User: The target is a putative AraC/XylS family transcriptional regulator from Bradyrhizobium.

Target sequence: MNRLLTATDLVSASPKPSPAATGVAGVASSGLEPLHRHALIRTSSAEVLRDLASRKLGAERIDFRHAERFEAVVNLIELQTIGLAFGTTTCDMVSDHRPADFIRLQIAMRGRAVSCARGDATDVNEQQFAVAPAGVPWQMACQGGHRRLTLRLDPKVLRERLAALVGVPPRADYAIDAAIPSADPQARSLLRLLEFLTTQLSEQDAAFPVAVYRELEDAVHVAFLCASRHRFRDMLIDPAPMPEFGLVKRLEDYIEANWREPITIERLAREAGVSARSIFRVFERVRGYSPMAFAKAVRLRRAHEMLRSGDPAVTVAAAAAACNFTNAGHFARYYRATFGELPSATAARSARS

Starting minibinder: MSAKERRKKVLKMFQEMFADYYEENKDDMSPELKEAFEDFIKKGDMDSVEKLGKAINENIDKVKGLSDMQFRLAIMVPKIDELEEEEKEEE

Folding the sequences together gives this model.
């Protein structure tokens, strides 16, 4: 049995919320769909929806239940770095989508849906948002009357923003969990930001200059990174992490610039204006290694560069001494493990070139 | 936690880090470089470390980010040695 091919059955098996309970303030008061000024699809024909969704949204297959009073609305606006969409149908619906080059965040405004990627189903309801990765086939199953907001994010832009926040480039394959609990304070703040933005973009007389929208888009990226679950989240949420990342990068740059001199924790403490214990703690937390291990690795790389230079005045002993290695056996072992040959082999090969 | 268990945990942490890099970049790698990464990720013994170090050094300018991976080997090996010395003292 493939649990992902019949998402209508999954949605239909769940209790349906009362329309009066879910729509009293938000839906009834506006009278208009979110982003109504940015209509992409508005139709009462299932066949028209299949054609338009295929061409405009990458939907390869759409199945409906109870199509007699069918109506579908999709509103979409693409800003410089994010996309925002609103979607609803009157009938239970399952749509299969080609791989896209964006991450999707799905938020239920009313009713329930299921987001499916790579065989994993994630509920979209009052208790959680769903994140679907870029670059894979994606399926969405919606309860009839479901109303949802979708945020589209370019994974390259998101990764660049994350790198700026944590001070090092994260690997491109860092994983983001498929579920975000809606009760999480960061998730609630993200939702409020997206509601503000959708309201702003829906209004005829309210406009921002491009520069203001750029800042709001950046805020959405940061808010999404704080709300989503991934290995870097605690670094963003912890009350102290941003100063610690900047401190570590500054001290690493200092070590790189001063590697020929003895690097002591006391010297680093003076440079940073903090205690020695704080530096060790921050390095371990941010990098997983000590500042002394970093300094040793820098010196090892410099010894390799010296030995590769071809300068006959550079002996193995001179390179080890210049790089503050006092134990010749440790130097040779670490060197071979790092570069795949003994220091003497590097020197000999470079002298012959 | 014993020094032996900490050494294994540290080694696994580096193997996972190298696996993440490998999956992102393997399409740009020669077969020799791929084999060296795969051997380290699977085995993690000193022979696999030295094989990886050699392959990285020979290809340092050919694949983006290999200099960072080389630097991480330079950090890993002294840390593993320190834990191995602690293991001997605990015996």

Model: Nothing here is measured in a lab: the structures and the effect of each replacement are computed predictions.

User: What does D68F do? The binder's Asp68, in helix 4, has no steady contact with the target.

Model: Predicted affinity falls, so the starting design remains the current lead. The binder adopts a different pose, with Phe68 against the target's Ser189, Ala219, Val222, Ala223 and Cys226. An exposed aromatic ring may favor a competing placement.

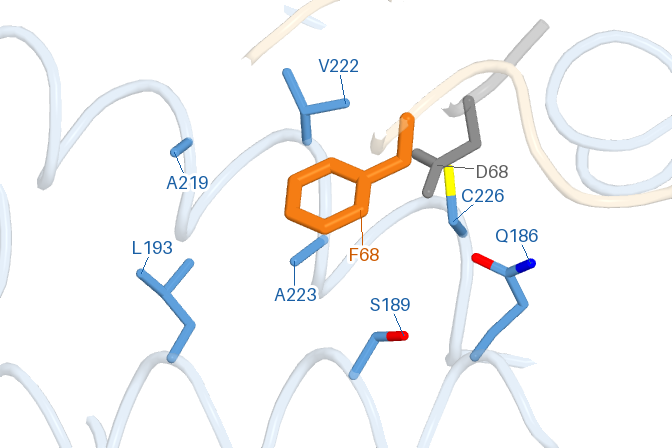
D68F near target Ser189, Val222 and Cys226, with the old side chain gray, the new one orange and target residues blue. These views use one predicted model apiece and draw its polar contacts as dashes; the text counts only contacts that most of the models share.

User: And G53D? Gly53, in binder helix 3, grazes the target from Ala337 to Gly340.

Model: The modelled interaction gets much weaker, and no reliable pose emerges. There is probably too little room or water here for a charged carboxylate.

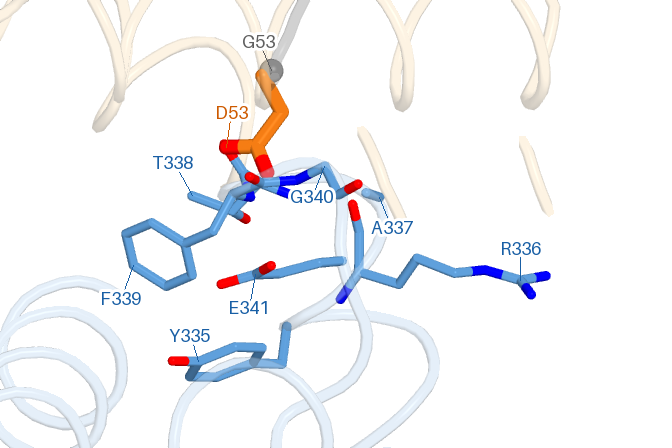
G53D overlaid on the earlier pose, beside target residues Tyr335 to Glu341.

User: What about I80V? Ile80 sits in binder helix 4 without a steady target partner.

Model: Predicted affinity rises, and this variant becomes the current lead. Val80 has no steady partner either, but binder Val10 and Phe14 now meet target Gly288 and Tyr289 respectively, while binder Pro78 leaves target Lys296. The benefit seems indirect, perhaps from how the helices settle together.

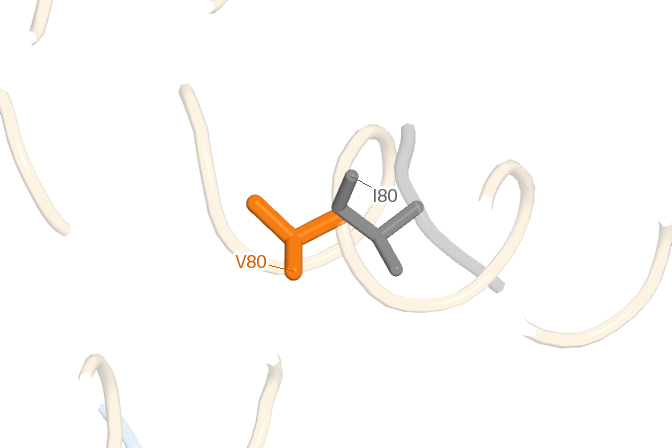
I80V, with no target residue close enough to draw.

User: How does L73P fare? Leu73, in binder helix 4, brushes target Ala337.

Model: Predicted affinity falls sharply, and the binder cannot be placed with confidence. Proline lacks the backbone NH needed for helical hydrogen bonding, so it likely distorts the main contact helix.

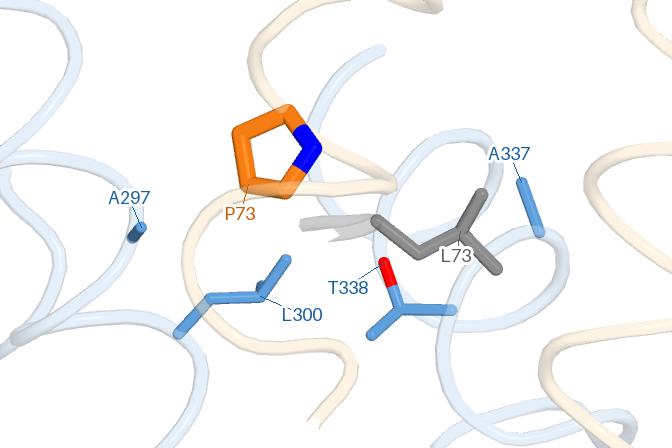
L73P overlaid on the earlier pose, near target Ala297, Leu300, Ala337 and Thr338.

User: Glu24, in binder helix 1, forms a salt bridge with target Arg159. What follows from E24Y?

Model: The modelled interaction gets weaker. Tyr24 hydrogen-bonds to target Arg159 and lies against it and Pro169, which apparently does not make up for the lost charge pair.

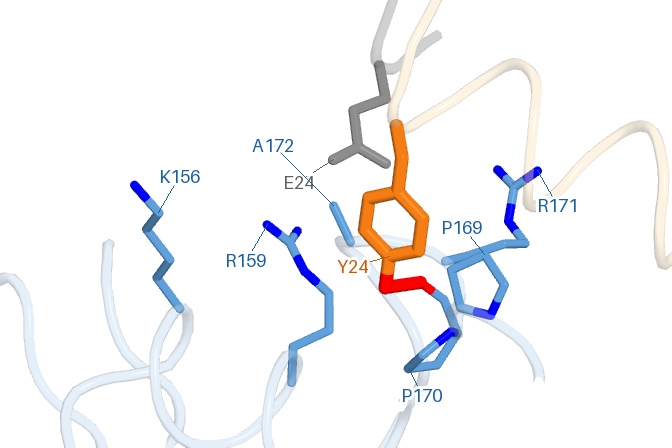
E24Y with target Arg159, Pro169 and their neighbors.

User: And P78F? Pro78, in binder helix 4, rests on target Tyr334.

Model: Predicted affinity rises greatly, and P78F joins I80V in the current lead. Phe78 nestles among target Ala293, Lys296, Ala297, Leu300, Phe325 and Tyr334. Binder Ile75 gains contact with target Phe294, binder Lys79 pairs with target Glu284, and binder Glu82 hydrogen-bonds to target Ser290, though the recent Val10 and Phe14 contacts disappear. The ring probably fills a largely hydrophobic pocket, and removing proline may also steady the helix.

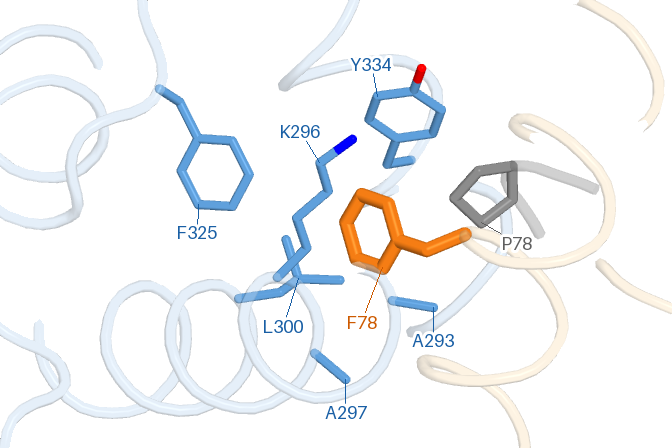
P78F among target Ala293, Lys296, Ala297, Leu300, Phe325 and Tyr334.

User: What about G53A, at the binder glycine that skims target Ala337 to Gly340?

Model: Predicted affinity is about unchanged, so the current lead keeps glycine. Ala53 sits against target Thr338 and Phe339, while binder Glu50 and Lys54 lose their packing with target Arg336 and Gly340. The gains and losses may cancel.

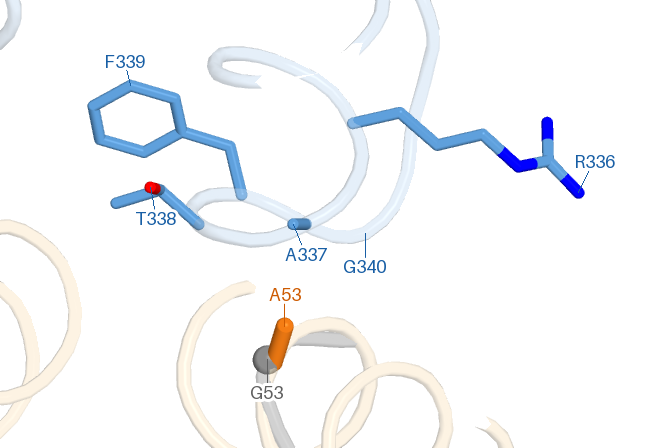
G53A beside target residues Arg336 to Gly340.

User: Arg72, in binder helix 4, makes no lasting target contact. What does R72Q do?

Model: It makes the modelled interaction weaker. Gln72 just reaches target Tyr289, and binder Glu50 gains contact with target Ala337. These contacts do not explain the decline.

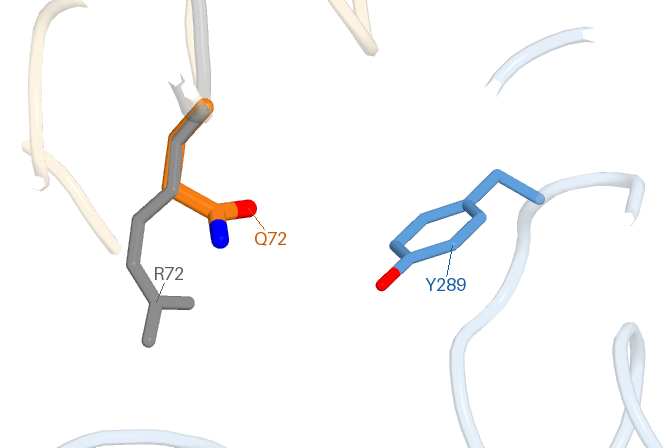
R72Q near target Tyr289.

User: And F71D? Phe71, in binder helix 4, covers target Phe294, Ala297, Val298 and Arg301.

Model: Predicted affinity holds roughly level, and Phe71 stays. Asp71 forms a salt bridge with target Arg301, and the pose shifts, bringing binder Arg72 to target Tyr289 and the backbone of Arg287. New polar contacts plausibly offset the lost hydrophobic packing.

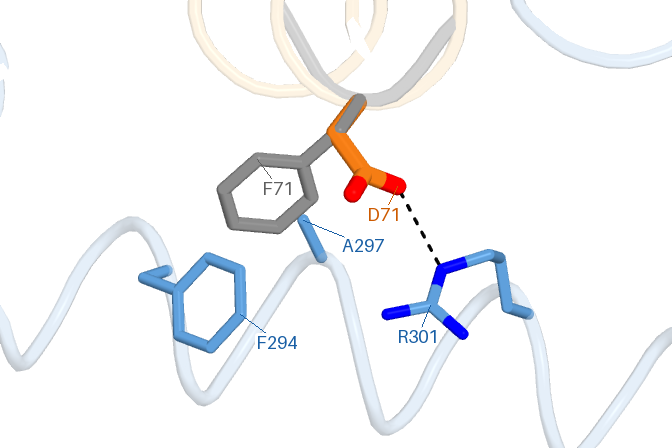
F71D with target Phe294, Ala297 and Arg301.

User: Val77, in binder helix 4, lies against target Tyr334 and Ala337. What happens with V77A?

Model: The modelled interaction gets far weaker. Ala77 hardly reaches either residue, suggesting that valine's two extra carbons supply important packing. New contacts from binder Val49 and Ala74 do not compensate.

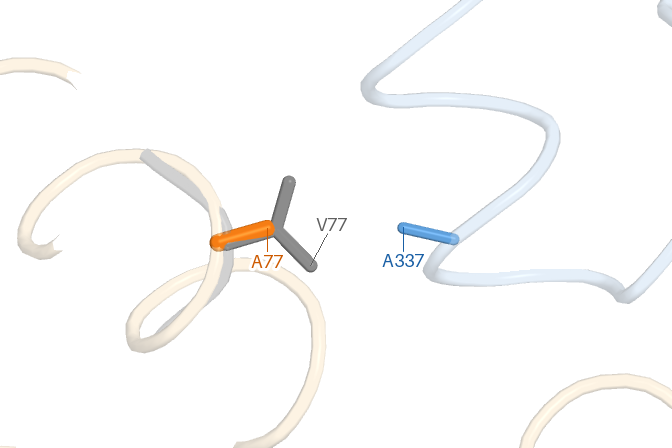
V77A beside target Ala337.

User: How about M13E? Met13, in binder helix 1, leans on target Gly288.

Model: Predicted affinity falls. Glu13 finds no steady partner, and binder Ile75 and Lys79 lose their packing with target Phe294 and Tyr289. Nonpolar methionine probably lies against this target loop more readily than a carboxylate that prefers water.

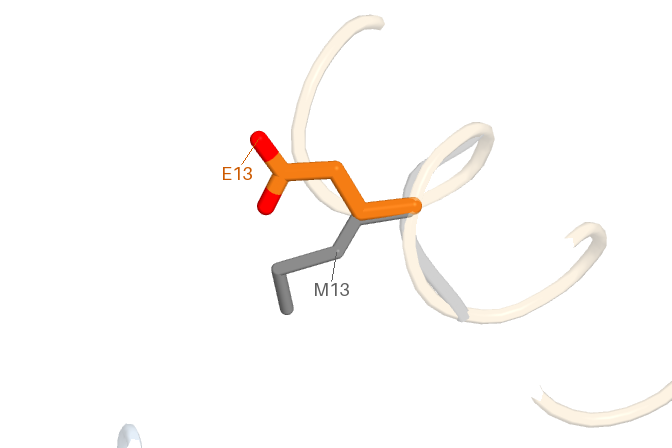
M13E, with no target residue near enough to show.

User: What does G53N do at the binder glycine lightly touching target Ala337 to Gly340?

Model: The result is a weaker modelled interaction. Asn53 meets target Ala337 and Thr338 and hydrogen-bonds to the Ala337 backbone, while binder Gln70 bonds to that of Thr338. However, binder Glu50, Lys54 and Ala74 each lose a packing contact. The larger side chain may unseat its neighbors, costing more than the hydrogen bonds return.

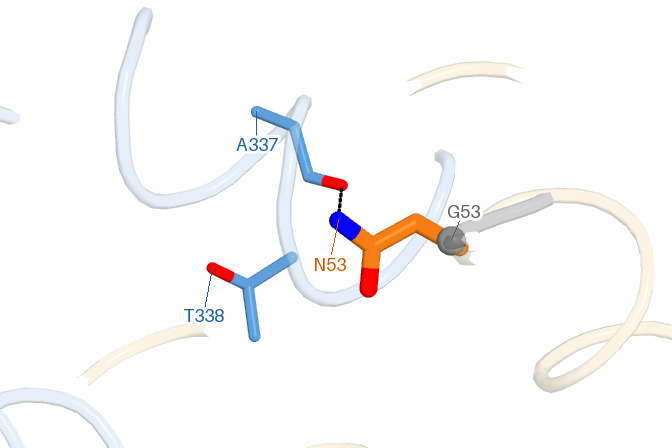
G53N with target Ala337 and Thr338.

User: And K79S? Lys79, in binder helix 4, has a salt bridge to target Glu284 and rests on target Tyr289.

Model: The modelled interaction gets stronger, so K79S enters the current lead. Ser79 only grazes target Tyr289 and Ala293, while binder Glu82 gains packing with Ala293. A short side chain may let the helix seat better, outweighing the lost salt bridge.

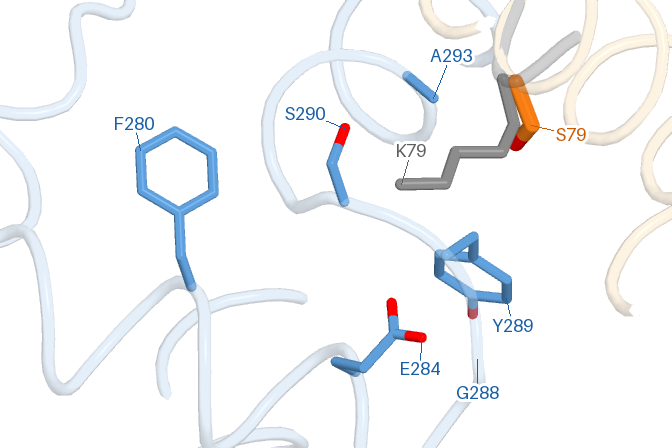
K79S near target Glu284, Tyr289, Ser290 and Ala293.

User: What if S79A replaces that binder serine, with its faint contacts to target Tyr289 and Ala293?

Model: Predicted affinity barely moves, and serine stays. Ala79 makes the same faint contacts, suggesting that small size matters more than the hydroxyl. Added contacts from binder Phe14, Asp20 and Glu23 bring no clear benefit.

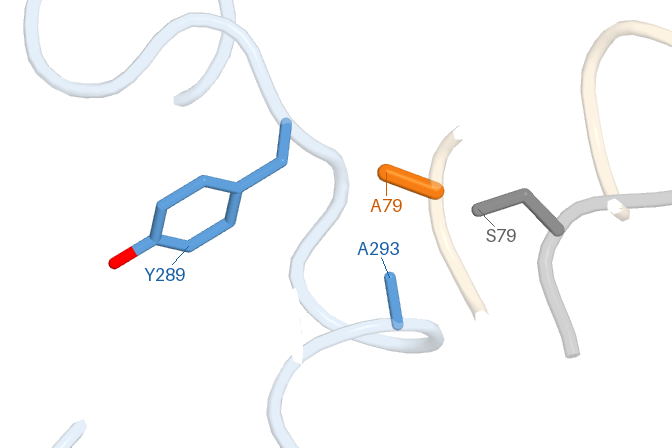
S79A beside target Tyr289 and Ala293.

User: Glu50, in binder helix 3, forms a salt bridge with target Arg336. How does E50Q compare?

Model: The modelled interaction is about as strong, and the current lead keeps Glu50. Gln50 still lies against target Arg336, so the charge pair appears dispensable.

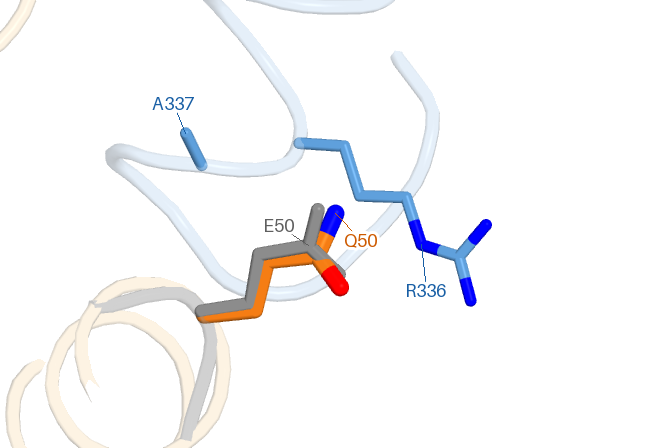
E50Q with target Arg336 and Ala337.

User: And F78Y? Binder Phe78 contacts target Ala293, Lys296, Ala297, Leu300, Phe325 and Tyr334.

Model: Predicted affinity falls, so phenylalanine stays. Tyr78 keeps those contacts except the one with target Phe325. Its hydroxyl is probably too polar or too bulky for that part of the pocket.

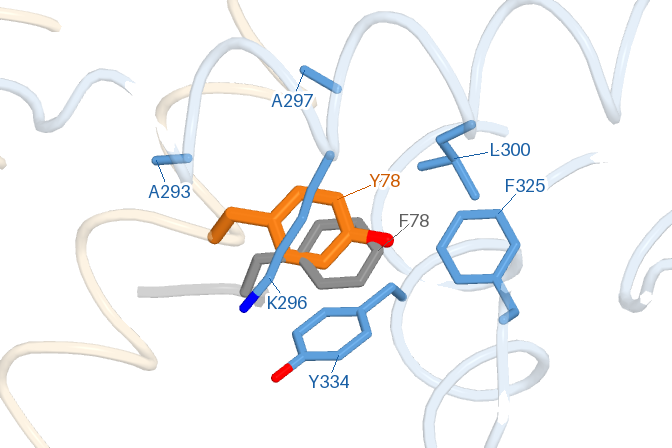
F78Y among target Ala293, Lys296, Ala297, Leu300, Phe325 and Tyr334.

User: Which design is best overall?

Model: The variant carrying P78F, K79S and I80V, which has a confidently modelled interface and far higher predicted affinity than the start.

Final sequence: MSAKERRKKVLKMFQEMFADYYEENKDDMSPELKEAFEDFIKKGDMDSVEKLGKAINENIDKVKGLSDMQFRLAIMVFSVDELEEEEKEEE

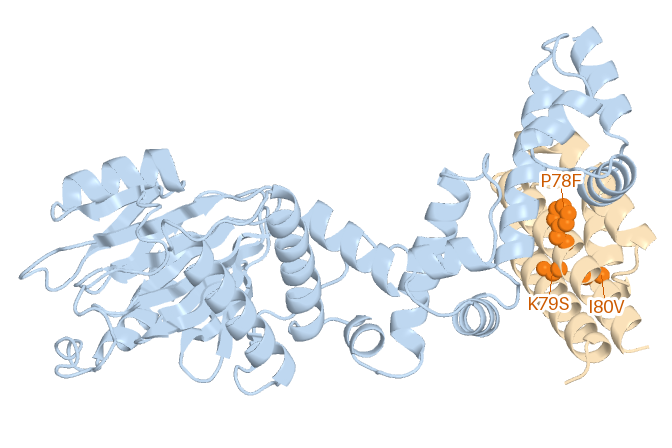
The final complex, with the target pale blue, the binder pale orange and the side chains changed by P78F, K79S and I80V as orange spheres.

User: What does this target want from a binder?

Model: The predictions favor an unbroken helix 4 laying nonpolar side chains across the target helices around Ala297 and Tyr334. The clearest anchors are binder Phe78, reaching toward target Leu300 and Phe325, and binder Val77, against target Tyr334 and Ala337. Binder Phe71, Leu73, Ala74 and Ile75 extend that face, although aspartate at 71 does about as well, pairing with target Arg301.

At the edges, binder Asn57 hydrogen-bonds to target His304 and Phe339, binder Asp81 engages target Arg333 and Tyr334, and binder Glu82 bonds to target Ser290 and Ala293, though no variant tests these positions. Elsewhere on the binder, the predictions favor glycine or alanine at 53, serine or alanine at 79, valine at 80, and keeping Met13, Glu24, Asp68 and Arg72. They disfavor proline at 73 or 78, aspartate or asparagine at 53, alanine at 77 and a hydroxyl on the ring at 78.